The target is Ner, a DNA-binding transcriptional regulator of phage Mu.

Target sequence: MERFDRDWHKADIKAALEKAGTNYEKLAEEHGIAGSTLRNALRFKYPKCERIIAQKIGVEPEVIWPSRYSQKCA

The binder is an antibody Fv, with this starting sequence: VH: QVQLQQSGAELMKPGASVKISCKATGYTGTDLFLAWVKQRPGHGLEWIGEIAVQFGLTNYNEKFKGKATFTADTSSNTAYMQLSSLTSEDSAVYYCARVDDELFVITYWGQGTTLTVSS VL: DIQMTQTTSSLSASLGDRVTISCRASQDLSDDLNWYQQKPDGTVKLLIYYASRLHSGVPSRFSGSGSGTDYSLTISNLEQEDIATYFCQQDYPSPLTFGGGTKLEIK

The site on Ner takes in a loop from Arg6 to His9, the adjoining helical Lys10, a helical stretch from Ser36 to Arg43, and the loop from Phe44 to Tyr46. Binder residues always carry VH or VL, and all others belong to the target. Numbering is sequential along each chain.

All structures and binding effects here are computed predictions, not laboratory measurements. Each round alters the current lead, initially the starting design, and only improvements are carried forward.

## Round 1: VL Tyr50Leu

The change is VL Tyr50Leu, and predicted binding is level with the current lead. The CDR-L2 tyrosine only grazes His9, while leucine makes no lasting contact. VL Tyr92 also stops packing against Arg6, but neither loss seems to matter much.

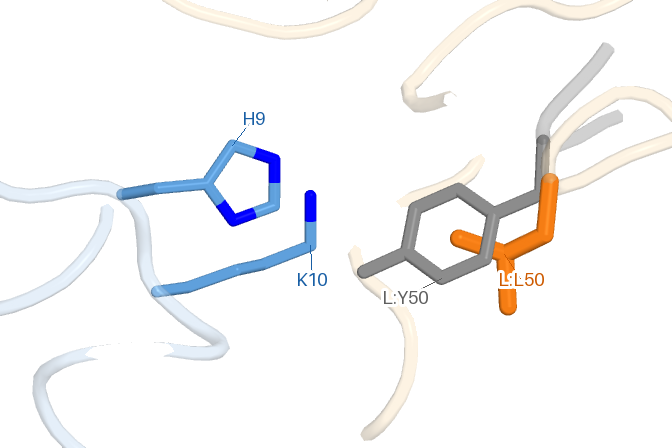
VL Tyr50Leu beside His9 and Lys10, with the old side chain in gray, the new one in orange and target residues in blue. Throughout, dashed lines are the polar contacts of just the one model drawn; some don't hold up in repeat predictions, and the text doesn't count them.

## Round 2: VH Phe55Lys and VL Tyr92Ser

After VH Phe55Lys and VL Tyr92Ser, the binder is predicted to hold Ner more loosely than the current lead does. The CDR-H2 phenylalanine rests on Thr37, and the CDR-L3 tyrosine packs against Arg6 and hydrogen-bonds to the Asp7 backbone. The variant cannot be placed reliably on the target. Losing either ring, or adding lysine near a basic surface, could be responsible.

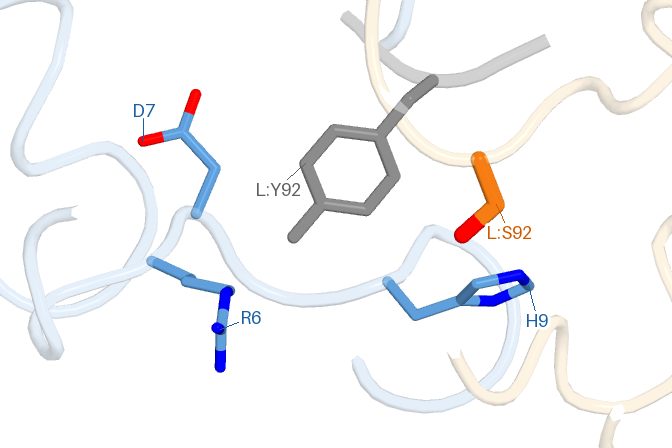
VL Tyr92Ser with Arg6, Asp7 and His9.

## Round 3: VH Asp101Glu

Under VH Asp101Glu, predicted affinity holds steady. This CDR-H3 aspartate just brushes Arg39, and glutamate keeps the charge but finds no stable partner. The extra reach appears to buy nothing.

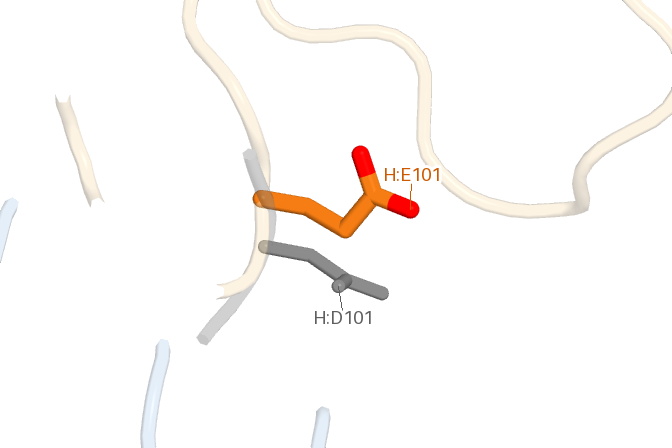
VH Asp101Glu, with no target residue near enough to be drawn.

## Round 4: VH Leu57Val

VH Leu57Val is a predicted loss for binding. The CDR-H2 leucine lies against Asn40, Phe44 and Tyr46, whereas the valine variant has no dependable modelled position. Valine is also hydrophobic, but it is shorter and branches nearer the backbone, so it probably cannot fill the same space.

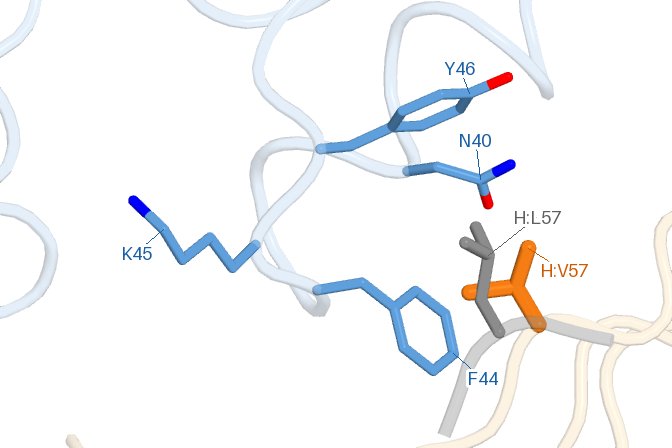
VH Leu57Val with Asn40, Phe44 and Tyr46.

## Round 5: VH Glu50Tyr

Following VH Glu50Tyr, the complex shows impaired predicted binding. The CDR-H2 glutamate forms a salt bridge with Arg43 and packs against both it and Phe44. With tyrosine, the binding geometry becomes uncertain. A bulky neutral ring likely gives up the charge pairing and may crowd these neighbours.

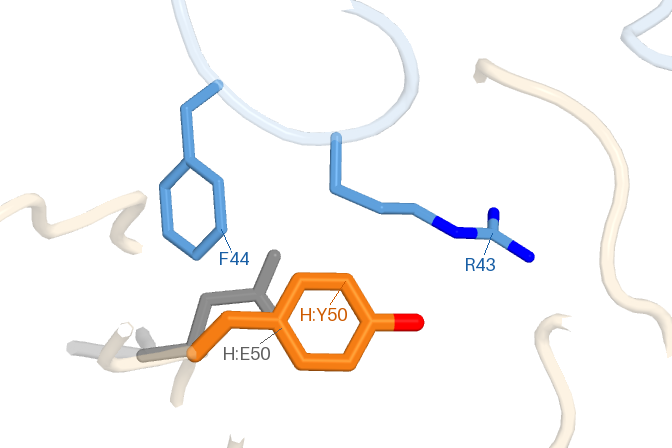
VH Glu50Tyr with Arg43 and Phe44.

## Round 6: VL Asp91Ser

With VL Asp91Ser in place, the binder is predicted to outperform the current lead, and replaces it. The CDR-L3 aspartate has a salt bridge to Arg43, while serine has no persistent contact. Elsewhere, VH Phe55 gains packing on Asn40. These contacts do not readily explain the improvement. Burying a charge costs energy, so one possibility is that this bridge does not repay that cost in its present surroundings.

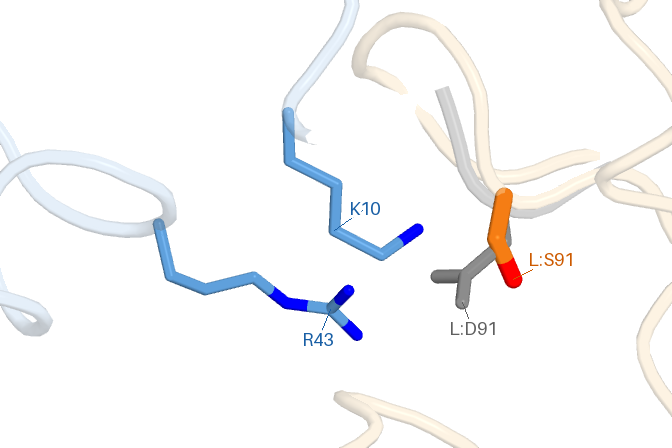
VL Asp91Ser with Lys10 and Arg43.

## Round 7: VH Phe104Gln

The change is VH Phe104Gln, and predicted binding improves, giving a new lead. The CDR-H3 phenylalanine packs against Lys10, Arg39, Leu42 and Arg43, and its backbone hydrogen-bonds to Arg43. Glutamine keeps this packing except on Arg39. Its side chain now bonds to Arg43, and its backbone to Lys10. A long polar side chain plausibly suits these basic neighbours because it can both pack and accept hydrogen bonds.

Nearby, VH Asp31 and VH Asp101 settle against Ser36, and VH Val99 against Arg43. VH Glu50 loses its packing on Arg43, as does VH Phe55 on Asn40.

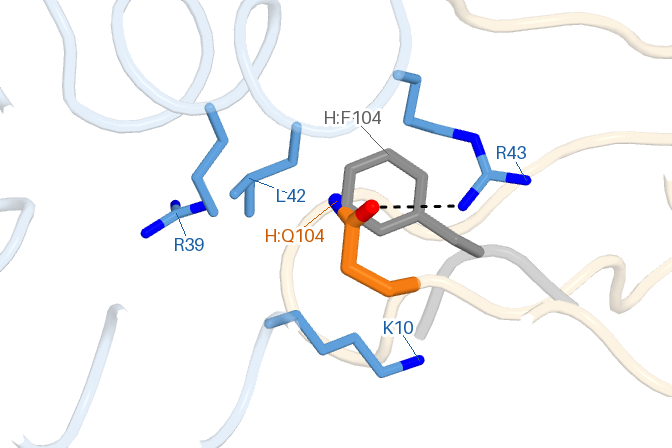
VH Phe104Gln with Lys10, Arg39, Leu42 and Arg43.

## Round 8: VL Arg53Ser

After VL Arg53Ser, the modelled binder holds on about as tightly as the current lead. Neither residue at this CDR-L2 position keeps in contact with Ner, which probably explains why removing a positive charge makes so little difference.

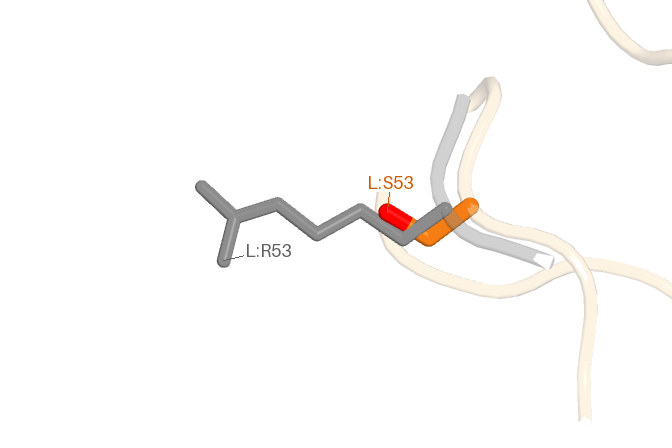
VL Arg53Ser, with no target residue within drawing range.

## Round 9: VL Tyr92Trp

Under VL Tyr92Trp, expected affinity stays about the same. In the current lead, tyrosine packs against Trp8 and His9 and hydrogen-bonds to the Asp7 backbone. Tryptophan keeps that bond and the His9 contact but trades Trp8 for Arg6, while the VL Asp28 backbone gains a bond to Arg6. Either aromatic side chain seems able to cover this loop and donate a hydrogen bond.

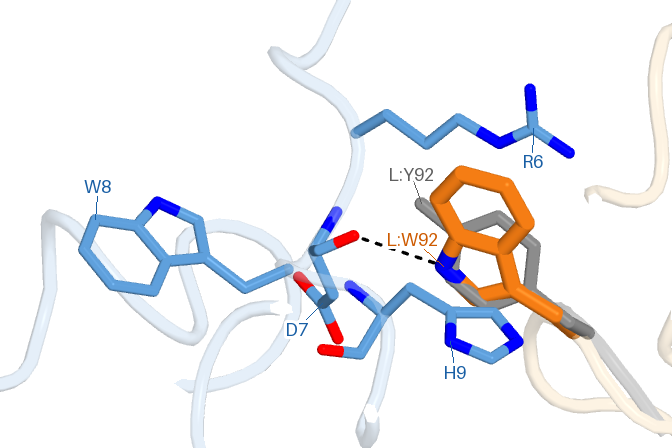
VL Tyr92Trp with Arg6, Asp7, Trp8 and His9.

## Round 10: VL Asp32Tyr

VL Asp32Tyr is a large predicted loss for binding. The CDR-L1 aspartate packs against His9, hydrogen-bonds to it and forms a salt bridge with Lys10. No convincing arrangement of the complex emerges with tyrosine. It cannot supply the negative charge, and its ring is probably too big for a spot that suits a compact acid.

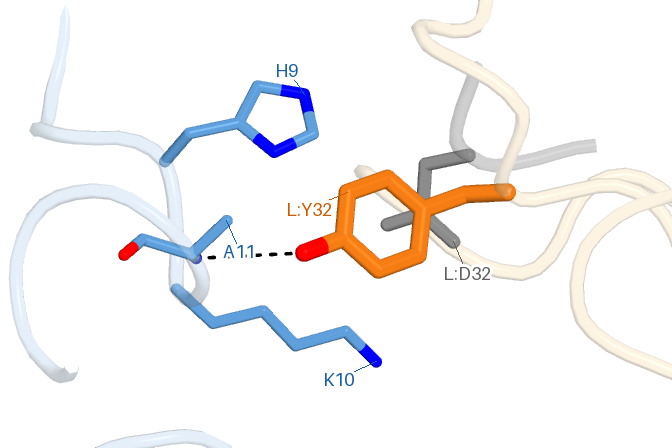
VL Asp32Tyr with His9, Lys10 and Ala11.

## Round 11: VH Asn59Ile and VL Leu96Asn

Following VH Asn59Ile and VL Leu96Asn, the complex shows essentially unchanged predicted binding. In CDR-H2, isoleucine preserves the asparagine's packing on Phe44 but loses its hydrogen bond to the Arg43 backbone. In CDR-L3, VL position 96 only skims Arg43 either way. New hydrogen bonds run from VH Asp31 to Asn40 and the Thr37 backbone, and from the VH Gln104 backbone to Arg43. Gains may offset the loss, but the two changes cannot be judged separately.

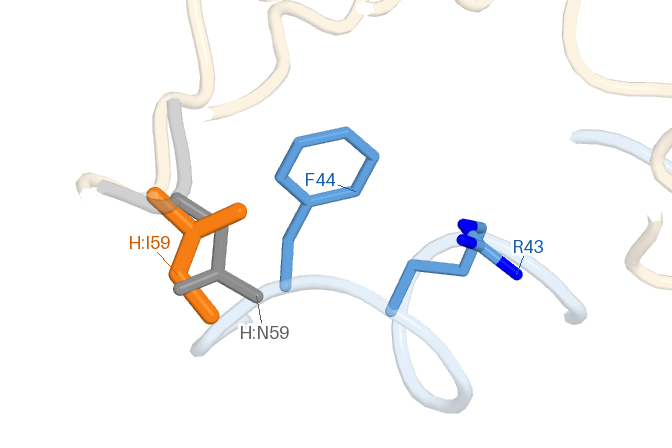
VH Asn59Ile with Arg43 and Phe44.

## Round 12: VH Val99Pro

With VH Val99Pro in place, predicted binding falls far below that of the current lead. Valine packs against Arg43 from the base of CDR-H3, and the proline variant has no trustworthy placement. Proline restricts the backbone and removes its amide hydrogen, so it may distort the loop that carries VH Gln104.

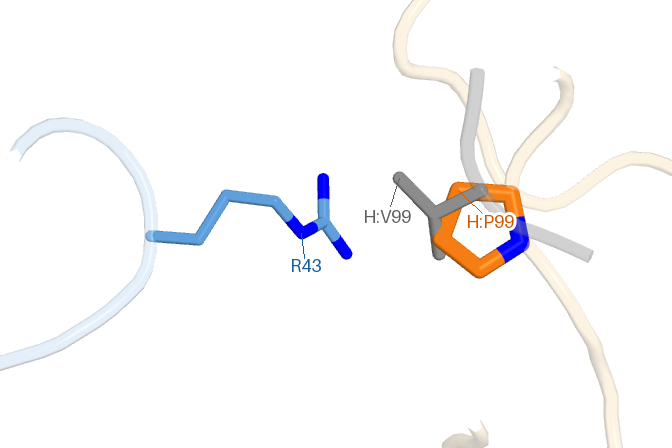
VH Val99Pro with Arg43.

## Round 13: VH Asp31Asn

The change is VH Asp31Asn, and predicted binding improves, so this variant becomes the current lead. The CDR-H1 aspartate packs against Ser36 and hydrogen-bonds to it. Asparagine keeps the packing and bonds to the Ser36 backbone and to Asn40. Its amide is nearly the same size but can donate as well as accept hydrogen bonds, which likely fits this uncharged polar patch better.

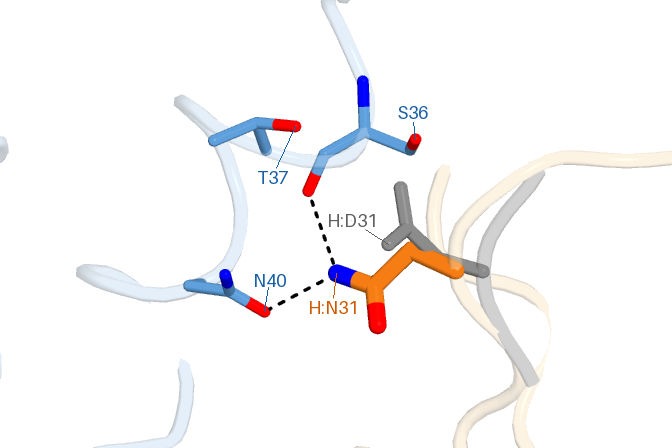
VH Asp31Asn with Ser36, Thr37 and Asn40.

## Round 14: VL Leu29Ile and VL Ser91Asp

After VL Leu29Ile and VL Ser91Asp, the binder is predicted to grip more tightly than the current lead, and both changes are kept. In CDR-L1, the leucine's faint contact with His9 disappears with isoleucine, while VL Ser30 gains packing on His9 and the VL Asp28 backbone bonds to Arg6. VL Ser91 scarcely reaches Lys10, but the restored aspartate forms salt bridges with both Lys10 and Arg43.

This reverses the change from round 6, when the aspartate bridged only to Arg43. The intervening VH changes or the new isoleucine may let its charge be used more fully. Neither change is tested alone in this background, so neither can take the credit.

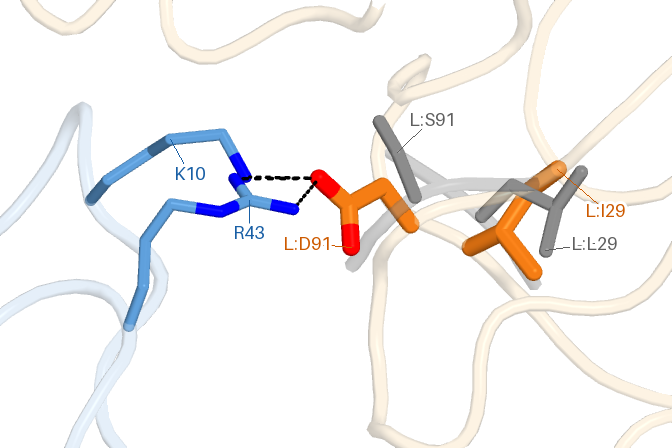
VL Ser91Asp and VL Leu29Ile with Lys10 and Arg43.

## Round 15: VH Ala52Leu

Under VH Ala52Leu, predicted affinity drops sharply. The CDR-H2 alanine packs against Phe44, and leucine reaches Asn40 as well. However, VH Phe33 and VH Leu57 both lose their packing on Asn40, and VH Asn31 packs against Ser36 but loses its bond to that residue's backbone. The larger side chain appears to wedge apart surfaces that already fit.

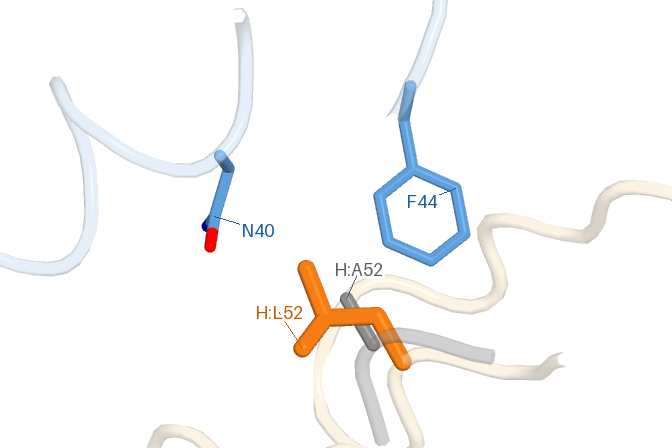
VH Ala52Leu with Asn40 and Phe44.

## Round 16: VH Phe55Ile

VH Phe55Ile is a predicted loss for binding. Phenylalanine spans Thr37 and Tyr46 in the current lead, while isoleucine reaches only Tyr46. Added packing of VH Asn31 on Ser36 does not compensate. The ring's breadth seems to matter beyond its hydrophobicity, which is consistent with round 2.

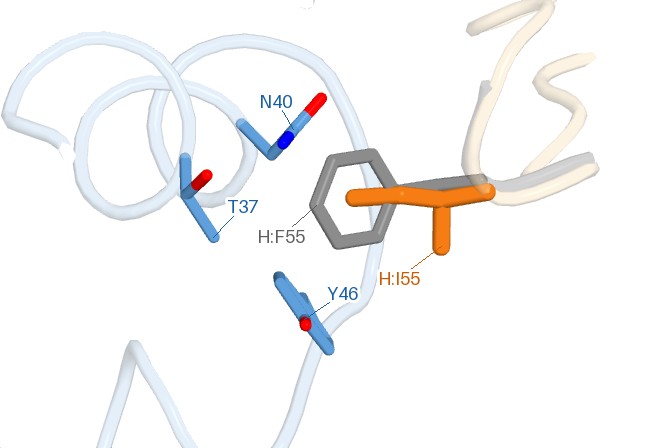
VH Phe55Ile with Thr37, Asn40 and Tyr46.

## Round 17: VL Tyr50Trp

Following VL Tyr50Trp, the complex shows no real shift in predicted binding. Tyrosine now packs against Lys10, and tryptophan lets that contact go, while VH Asn31 picks up packing on Ser36. As with leucine in round 1, this position appears to contribute little.

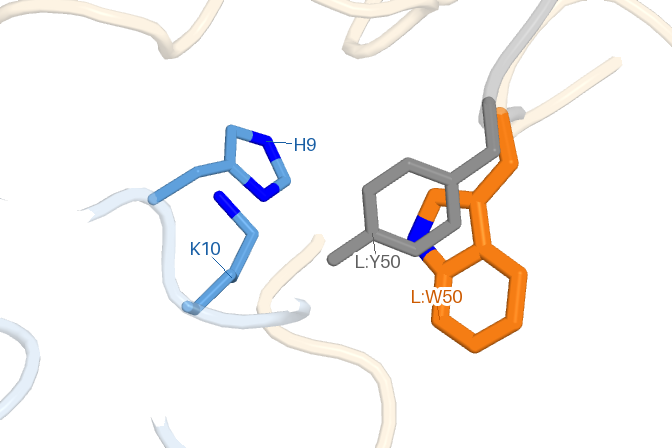
VL Tyr50Trp with His9 and Lys10.

## Round 18: VL Asp32Glu

With VL Asp32Glu in place, the binder is predicted to underperform the current lead. Glutamate retains the packing and hydrogen bond with His9 and the salt bridge with Lys10, so the contacts do not explain the decline. The longer side chain may have to adopt a strained shape. Together with round 10, this suggests that size matters here as well as charge.

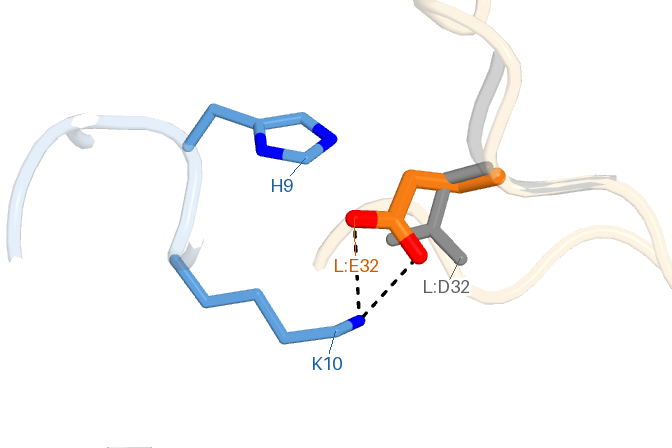
VL Asp32Glu with His9 and Lys10.

## The resulting design

The best design is the lead from round 14, with far better predicted binding than the start and a confidently modelled interface. It carries VH Asp31Asn, VH Phe104Gln and VL Leu29Ile, with VL position 91 back at its original aspartate.

Final sequence: VH: QVQLQQSGAELMKPGASVKISCKATGYTGTNLFLAWVKQRPGHGLEWIGEIAVQFGLTNYNEKFKGKATFTADTSSNTAYMQLSSLTSEDSAVYYCARVDDELQVITYWGQGTTLTVSS VL: DIQMTQTTSSLSASLGDRVTISCRASQDISDDLNWYQQKPDGTVKLLIYYASRLHSGVPSRFSGSGSGTDYSLTISNLEQEDIATYFCQQDYPSPLTFGGGTKLEIK

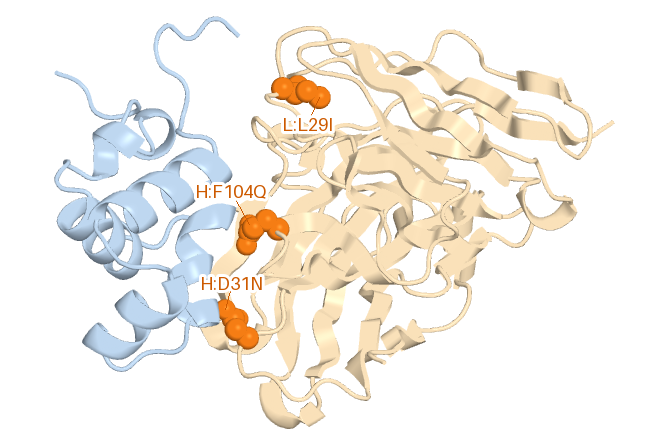
The whole final complex, with Ner in pale blue, the binder in pale orange and side chains that differ from the start as orange spheres.

## What Ner wants from a binder

Around Lys10 and Arg43, the predictions favor well-placed acids and polar groups: glutamate at VH 50, the short aspartate at VL 32, and glutamine at VH 104. Aspartate at VL 91 depends on context, appearing in the best design where it reaches both basic residues. Beside Ser36 and Asn40, a neutral amide at VH 31 is preferred to an acid.

Around Phe44 and Tyr46, the predictions favor closely fitted hydrophobic side chains: a small alanine at VH 52, leucine at VH 57 and a broad phenylalanine at VH 55. VH Phe33 also packs here, though it is never varied. The loop from Arg6 to His9 accepts tyrosine or tryptophan at VL 92. The substitutions tried at VL 50, VL 53 and VH 101 make little difference.

The predictions argue against added bulk at VH 52 or VL 32, tyrosine in place of VH Glu50, smaller hydrophobic side chains at VH 55 or VH 57, and proline in place of VH Val99.